# Fitting an antibody to the helix and strand of PurS

How do you grip a surface crowded with both kinds of charge? This site on PurS, a subunit of phosphoribosylformylglycinamidine synthase from Synechococcus, sets arginines among acidic side chains on a helix, beside an exposed strand. A binder must repay the cost of stripping water from them. All structures and binding effects here are computed, not measured.

Target: MPRFKARVLVHLRPSVLDPAGEATRSAAARLGIEGLQRLRIGKAVEMELEAPDEQEARRRLELLSDRLLANPVIEDWSLELDKP

Starting antibody Fv: VH: QVQLTESGPGLVAPSQSLSITCTVSGFPLARFDIHWVRQPPGKGLEWLVVIWQNDDTDYNSALKSRLSISKDNSKSQVFLKMNSLQTDDTAMYYCARKGTLAYWGQGTTLTVSS VL: DIELTQSPATLSVTPGDSVSLSCRASQSIDVFLHWYQQKSHESPRLLIKYADALHSGIPSRFSGSGSGTDFTLSINSVETEDFGMYFCQQSYSSPYTFGGGTKLEIK

The predicted pose of the binder on its target:
């Protein structure tokens, strides 16, 4: 079976407040880092998946992301699937 | 805010070609798939094509010979081109983000008429 | 191509009634079935994803069930804002086809 490398980025939706991101932006300003207009924190989930083809890999990874990796109430996710 | 906006010529004569643009904002186009869906007046929805985040494409097989899709990630734009237009291509054309189509544009009407 | 057959074509109800809409696939699509609502002159709105998962912001009176070939969208106590068209779509295999729709209208 082909082995696919994938990364799922999970992040808060734009309308959801990110207190950790704002706290990090404030701390960066105290360190002298200028110009940060916006800072949002998310997570990256790196995976390897064996599947018969790219279509099946996408189906499994999208379902996994939607049901398990992201909280559907406040988070969104994006899938980066490498060509084999 | 996640937004998608379609723009196109509105009225086109039969046998000509069409280009419709989907302009997106609030997310990086390079990370998401974009789908095109059309709806003839008073009729159902017809899926047309997807461009995946890795630039792979899948087309509705019935229309594949007349359709092409491309994108410019730096301009946040996806382009749908359709050749050999006929009157039954008259429809509302939508772009939408992700396979579960959670975000839709408002649509742009194409009328194919002499 | 995977064909989705929606029934009934039209469903006339009084607000407060509970209803079920059917979507049947020509072959197994596992749970890769999604439901949309479309009101006059509006874009489709995602209601249910992956057969039974309620999309964020959708009222809890909507629910979905099924797997394989037979799927149901249920609306518990229909409200006046729920009248319109309902479409199912499969994302199992390209082309990602839609059903023909069910019209929910006031009796």
């Amino acid at each position: 079976m082909p082995r696919f490398k994938a990364r799922v980025l999970v992040h808060l939706r734009p309308s959801v407040l990110d207190p950790a991101g704002e706290a990090t932006r404030s701390a960066a300003a105290r360190l002298g880092i200028e110009g940060l207009q916006r800072l949002r924190i998310g997570k990256a989930v790196e995976m390897e998946l064996e599947a018969p083809d790219e279509q099946e890999a996408r189906r499994r990874l999208e379902l996994l992301s939607d049901r398990l990796l992201a909280n559907p109430v406040i988070e969104d996710w994006s899938l980066e699937l490498d060509k084999p | 805010q996640v937004q998608l906006t379609e723009s196109g010529p509105g009225l086109v004569a039969p046998s000509q070609s069409l280009s419709i643009t989907c302009t997106v904002s609030g997310f990086p186009l390079a990370r998401f798939d974009i789908h095109w869906v059309r709806q003839p007046p008073g009729k159902g929805l017809e899926w047309l094509v997807v461009i995946w985040q890795n630039d792979d494409t899948d087309y509705n097989s019935a229309l594949k010979s007349r359709l092409s899709i491309s994108k410019d990630n730096s301009k946040s734009q996806v382009f749908l081109k359709m050749n050999s237009l006929q009157t039954d291509d008259t429809a509302m054309y939508y772009c939408a983000r992700k396979g579960t189509l959670a975000y839709w544009g408002q649509g742009t009407t194409l009328t194919v008429s002499s | 191509d995977i064909e989705l057959t929606q029934s009934p074509a039209t469903l006339s109800v009084t607000p407060g009634d509970s209803v079920s809409l059917s979507c049947r696939a020509s072959q197994s699509i596992d749970v890769f079935l999604h439901w949309y609502q479309q009101k006059s002159h509006e874009s489709p709105r995602l209601l249910i994803k992956y057969a039974d998962a309620l999309h964020s912001g959708i009222p809890s009176r909507f629910s979905g069930s099924g797997s394989g070939t037979d799927f149901t969208l249920s609306i518990n106590s229909v409200e006046t804002e729920d009248f319109g068209m309902y479409f199912c779509q499969q994302s199992y295999s390209s082309p990602y086809t839609f059903g023909g729709g069910t019209k929910l209208e006031i009796k």

Binder residues carry VH or VL, numbered sequentially along each chain; unprefixed residues are the target's. Each mutant is built on, and compared with, the incumbent, the best design so far.

## The helix and its flanks

Problem: VH Lys98 pairs with Asp76 and binds the Trp77 backbone; VL Tyr50 contacts Leu63, Asp66 and Arg67. How should VH Lys98Arg/VL Tyr50Phe rank?

Solution: About level with the incumbent in predicted binding. Both replacements preserve those contacts, suggesting that the tyrosine hydroxyl is dispensable.

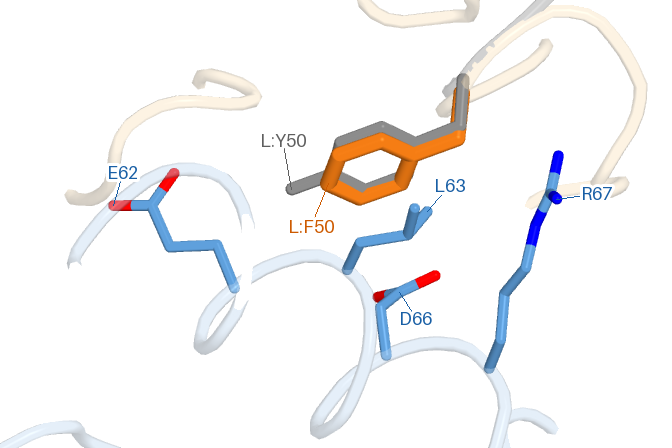
VL Tyr50Phe beside Glu62, Leu63, Asp66 and Arg67, with the old side chain gray, the new orange and the target blue. These views use one predicted model apiece and draw its polar contacts as dashes; only those that persist from model to model count as bonds in the text.

Problem: VL Lys49 and VL Asp52 form salt bridges with Asp66 and Arg67; VL Ser93 grazes Gln55 and Arg59. Which way does affinity move with VL Lys49Ile/Asp52Ser/Ser93Asp?

Solution: Downward, as modelled. Both bridges vanish, and a hydrogen bond from VL Asp93 to Gln55 apparently cannot compensate.

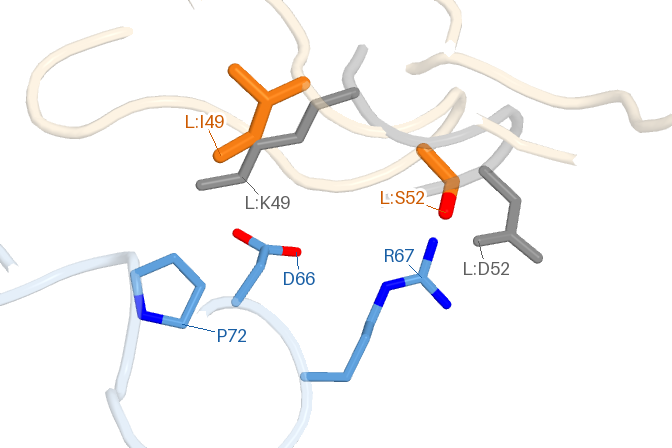
VL Lys49Ile/Asp52Ser near Asp66 and Arg67.

Problem: VH Gln53 hydrogen-bonds to Arg58, VH Tyr103 skims Arg13 and Asp76, and VL Phe32 rests on Arg59 and Leu63. Does VH Gln53Val/Tyr103Trp/VL Phe32Gln enhance binding?

Solution: No, predicted binding falls sharply. No reliable pose emerges, so blame cannot be apportioned.

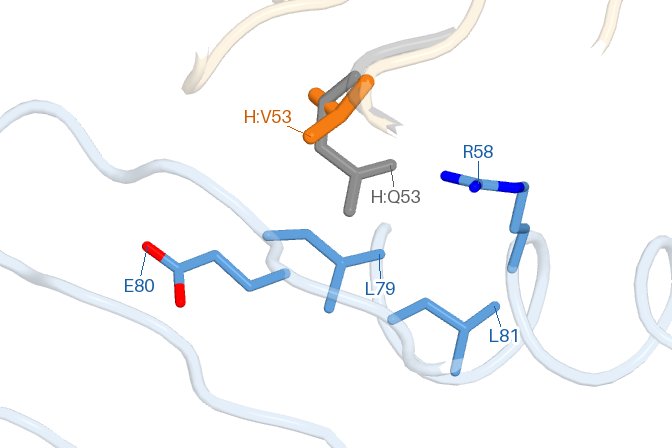
VH Gln53Val overlaid on the incumbent's pose, near Arg58 and Glu80.

Problem: VH Trp52 lies against Arg58, and VL Ser56 hydrogen-bonds to Arg13. Is VH Trp52Ile/VL Ser56Asp an upgrade or a downgrade?

Solution: A sideways move in the predictions. VL Asp56 gains a salt bridge to Arg13, perhaps offsetting looser contact with Arg58 and lost hydrogen bonds nearby.

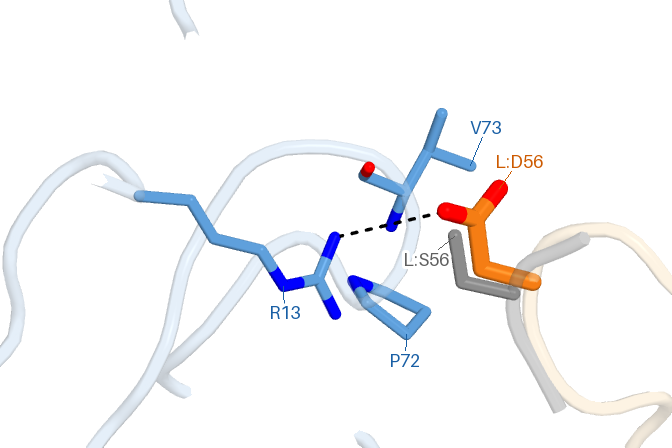
VL Ser56Asp beside Arg13 and Val73.

## Around Arg59 and Leu63

Problem: VL Phe32 and VL Tyr92 both lean on Arg59, while VL Ser56 reaches Arg13. Does VL Phe32Leu/Ser56Met/Tyr92Thr make a weaker binder?

Solution: Yes, far weaker by prediction, with no trustworthy pose. Removing both rings from Arg59 is a plausible cause, since aromatic faces suit arginine's flat guanidinium.

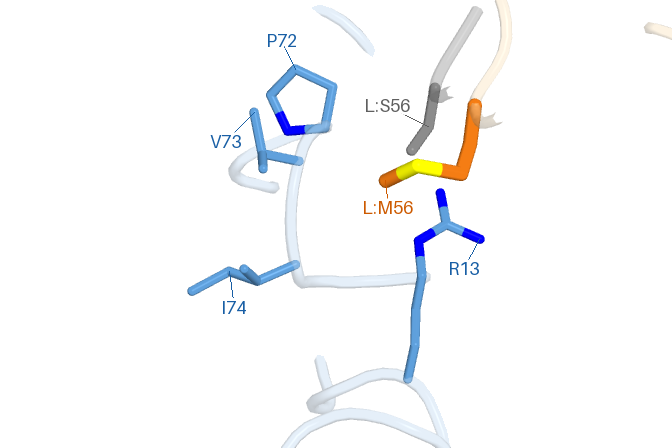
VL Ser56Met near Arg13 and Val73.

Problem: VH Phe32 touches Ser78, and VL Val31 touches Leu63. True or false: VH Phe32Ser/VL Val31Trp costs binding.

Solution: True, as computed. VH Ser32 finds no steady partner. VL Trp31 reaches Leu63, but VL Phe32 loses it, possibly through crowding.

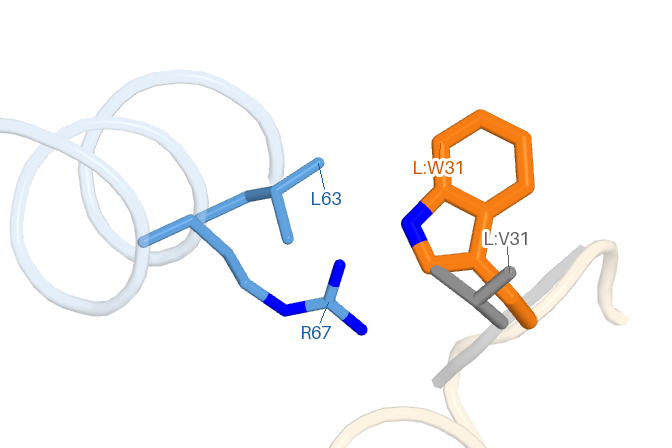
VL Val31Trp beside Leu63 and Arg67.

Problem: VH Asp56 pairs with Lys83 but sits near acidic Glu54; VL Tyr92 packs against Arg59 and bonds to it through its backbone. Where does VH Asp56Lys/VL Tyr92Ile rank?

Solution: Below the incumbent in predicted binding. VH Lys56 switches its bridge to Glu54, and VL Ile92 retains Arg59. Losing the ring, or VH Gln53's bond to Arg58, may be responsible.

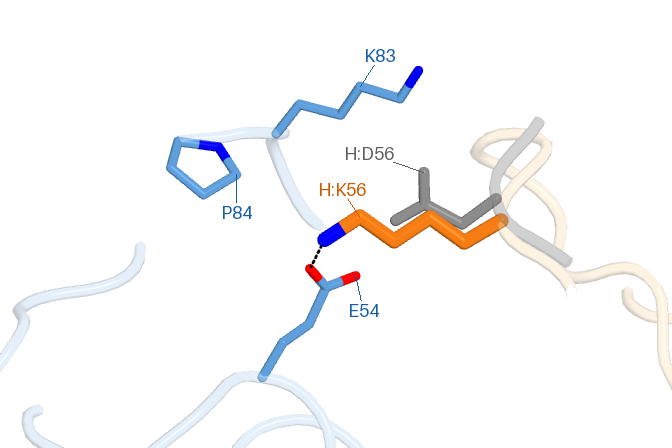
VH Asp56Lys near Glu54 and Lys83.

Problem: VH Trp52 covers Arg58, VH Lys98 holds Asp76 and Trp77, and VL Tyr92 meets Arg59. Where does VH Trp52Tyr/Lys98Asn/VL Tyr92His take affinity?

Solution: Downward, the model predicts. Both new rings keep their arginines, but short, neutral VH Asn98 loses the salt bridge and backbone bond, a likely contributor.

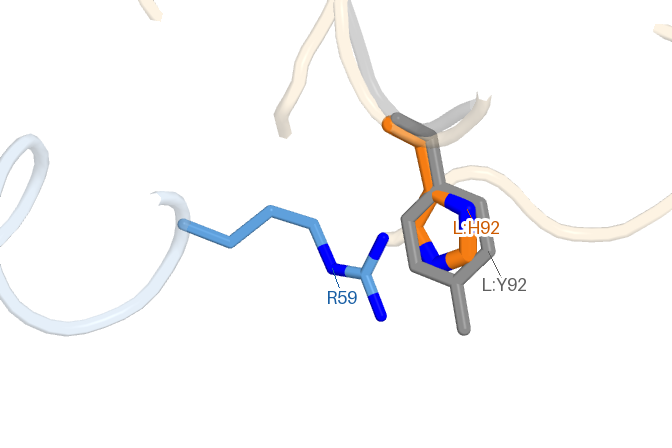
VL Tyr92His beside Arg59.

Problem: VL Ser56 bonds to Arg13, VL Tyr92 holds Arg59, and VL Ser93 brushes Gln55 and Arg59. Does VL Ser56Asn/Tyr92Phe/Ser93Leu enhance binding?

Solution: No, predicted binding is essentially unaltered. VL Asn56 merely touches Arg13 and VL Leu93 stays peripheral. VL Phe92 keeps the Arg59 contacts, suggesting that the ring matters more than its hydroxyl.

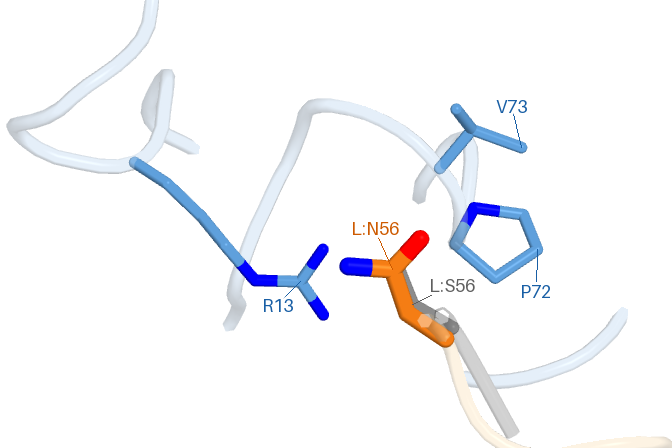
VL Ser56Asn beside Arg13 and Val73.

## The charged residues of the helix

Problem: VL Lys49 and VL Asp52 complement the charges of Asp66 and Arg67. Is VL Lys49Phe/Asp52Trp an upgrade or a downgrade?

Solution: A large predicted downgrade, without a dependable pose. Bulky neutral rings probably crowd these charges while leaving them unpaired.

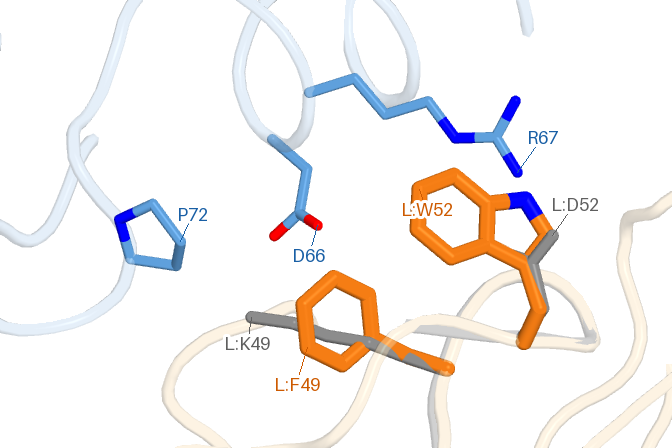
VL Lys49Phe/Asp52Trp overlaid on the incumbent's pose, near Asp66 and Arg67.

Problem: VH Gln53 bonds to Arg58 and touches Glu80; VH Arg97 pairs with Asp76. Does VH Gln53Glu/Arg97Asn weaken the binder?

Solution: No, it is predicted to be stronger and becomes the incumbent. VH Glu53 forms a salt bridge with Arg58, bonds to the Leu81 backbone and packs against Leu79 and Glu80. That probably outweighs VH Asn97 letting go of Asp76.

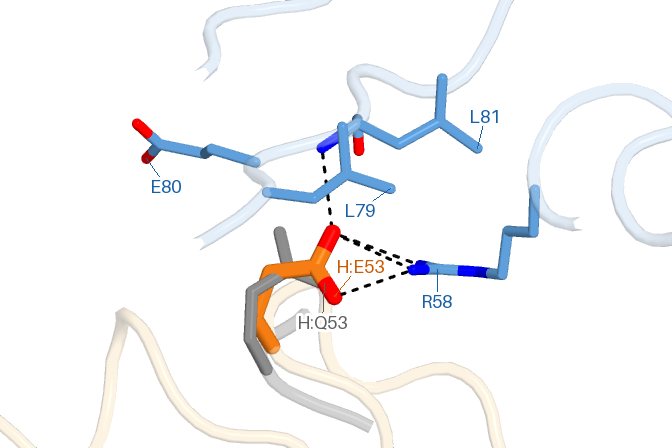
VH Gln53Glu among Arg58, Leu79, Glu80 and Leu81.

## The strand and its neighbours

Problem: VH Asn54 now hydrogen-bonds to Glu54, Arg58 and the Leu81 backbone; VL Ala53 has no steady contact. True or false: VH Asn54Tyr/VL Ala53Ser costs binding.

Solution: True, and the predicted loss is large. VH Tyr54 trades that network for Glu80, while VL Ser53 only grazes Asp66 and Arg67. A compact amide, both donor and acceptor, seems better suited here.

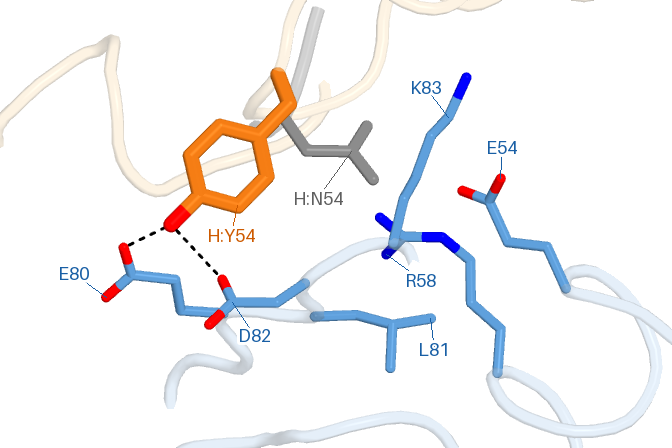
VH Asn54Tyr near Glu54, Arg58, Glu80 and Leu81.

Problem: VH Glu53 pairs with Arg58, VH Leu101 packs against Asp76, and VH Tyr103 skims Asp76. How should VH Glu53Lys/Leu101Tyr/Tyr103Glu rank?

Solution: Below the incumbent, as computed. VH Lys53 contacts the strand but cannot pair with positive Arg58, a likely penalty. The other two replacements make no lasting contact.

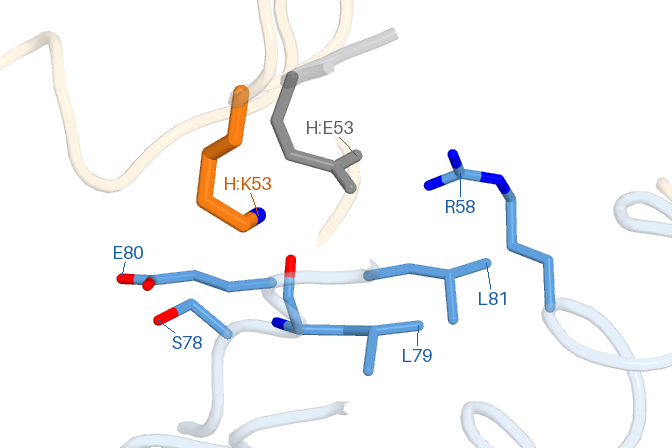
VH Glu53Lys beside Arg58, Leu79 and Glu80.

Problem: VL Tyr92 holds Arg59, and VL Tyr96 brushes Gln55. Which way does affinity move with VL Tyr92Leu/Tyr96Pro?

Solution: Predicted affinity goes down. VL Leu92 keeps Arg59, but VL Pro96 loses Gln55 and VL Val31 leaves Leu63. Proline may distort the loop, or leucine may replace the ring poorly.

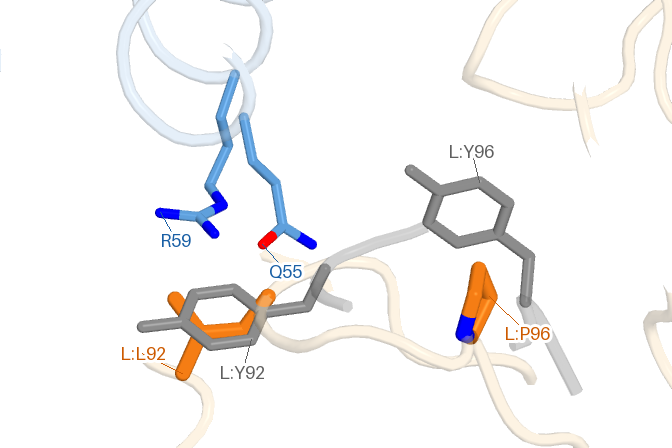
VL Tyr92Leu/Tyr96Pro near Gln55 and Arg59.

Problem: VH Phe27 has no steady contact, and VL Asp52 pairs with Arg67. Does VH Phe27Tyr/VL Asp52Glu enhance binding?

Solution: No, modelled binding stays about the same. VL Glu52 preserves the bridge, so either acid seems adequate. VH Tyr27 reaches His11 and bonds to Ser78 without evident benefit.

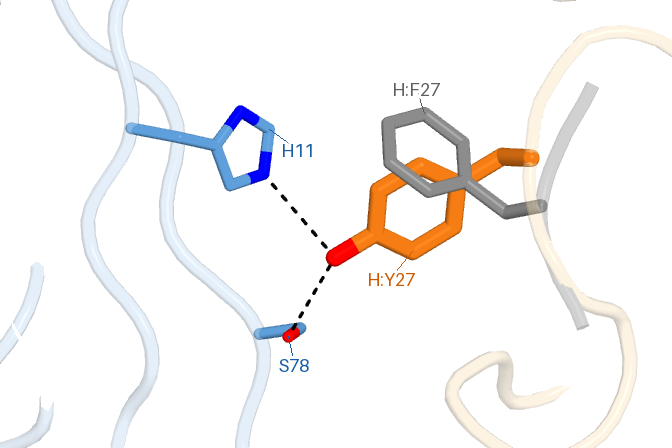
VH Phe27Tyr beside His11 and Ser78.

Problem: VH Tyr103 and VL Tyr96 graze Asp76 and Gln55, respectively; VL Phe32 covers Arg59 and Leu63. Is VH Tyr103Leu/VL Phe32Ile/Tyr96Leu an upgrade or a downgrade?

Solution: A predicted downgrade. Neither leucine holds the target, and VL Ile32 scarcely reaches Arg59 or Leu63, suggesting that this patch favors a broad ring.

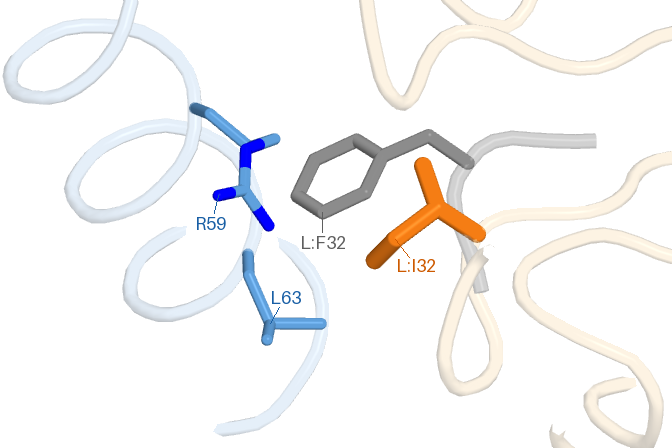
VL Phe32Ile beside Arg59 and Leu63.

## The heavy-chain loops

Problem: VH Asp56 sits between Lys83 and like-charged Glu54; VH Gly99 has no steady contact. Does VH Asp56Gly/Gly99Thr make a weaker binder?

Solution: No, a stronger one by prediction, and it becomes the incumbent. VH Thr99 hydrogen-bonds to Glu62, while VH Gly56 gives up the Lys83 bridge but removes the repulsion with Glu54. VH Arg31 also gains a bridge to Glu80. Any of these could contribute.

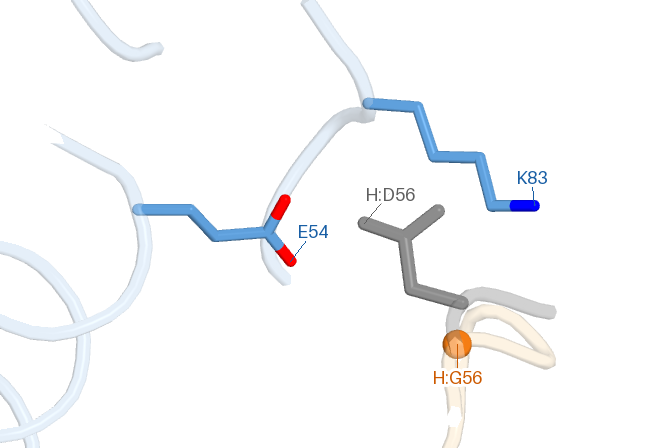
VH Asp56Gly near Glu54 and Lys83.

Problem: VH Arg31 contacts Leu9, Ser78 and Glu80, VH Phe32 now lacks a steady partner, and VH Tyr103 bonds to Asp76. True or false: VH Arg31Leu/Phe32Met/Tyr103Thr costs binding.

Solution: False; predicted binding improves, and the mutant is kept. VH Leu31 only packs against Glu80, and the other two have no steady contact, so the contacts do not explain the gain.

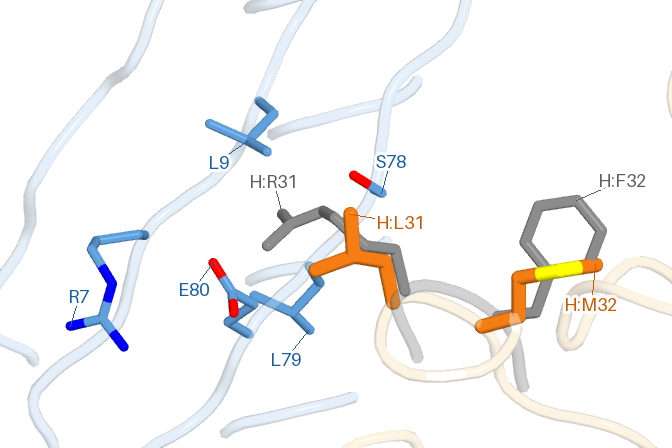
VH Arg31Leu/Phe32Met near Leu9, Ser78 and Glu80.

## The whole interface

The best design carries VH Arg31Leu/Phe32Met/Gln53Glu/Asp56Gly/Arg97Asn/Gly99Thr/Tyr103Thr, with VL unchanged. It is predicted to bind far better than the start, in a confidently modelled pose.

Final design: VH: QVQLTESGPGLVAPSQSLSITCTVSGFPLALMDIHWVRQPPGKGLEWLVVIWENDGTDYNSALKSRLSISKDNSKSQVFLKMNSLQTDDTAMYYCANKTTLATWGQGTTLTVSS VL: DIELTQSPATLSVTPGDSVSLSCRASQSIDVFLHWYQQKSHESPRLLIKYADALHSGIPSRFSGSGSGTDFTLSINSVETEDFGMYFCQQSYSSPYTFGGGTKLEIK

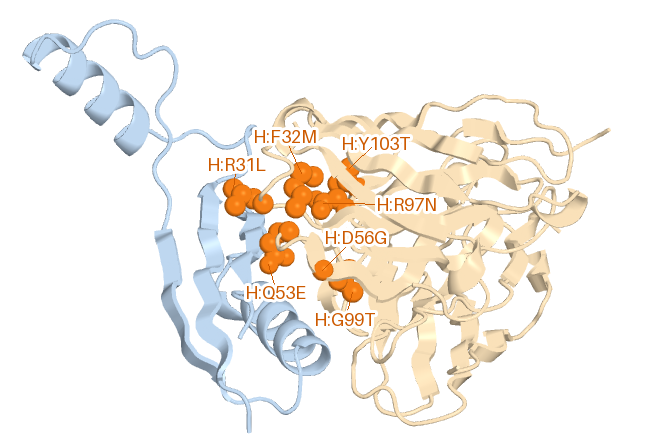
The final complex, with the target pale blue, the binder pale orange and mutated side chains as orange spheres.

Because mutations came in groups, each position's role is inferred. Between helix and strand, the predictions favor an acid at VH 53 and a small amide at VH 54, both engaging Arg58 and the Leu81 backbone. They also favor a long basic side chain at VH 98 for the Trp77 backbone and a hydroxyl at VH 99 for Glu62.

Along the helix, they favor aromatic rings at VL 32, 50 and 92 against Arg59 and Leu63, a base at VL 49 for Asp66, and an acid at VL 52 for Arg67. VL 56 accepts several small polar residues.

Mutants fare worse in the predictions when they neutralize the VL 49 and 52 pair, strip the rings from Arg59, put a positive charge at VH 53, or add bulk at VH 54 or VL 31.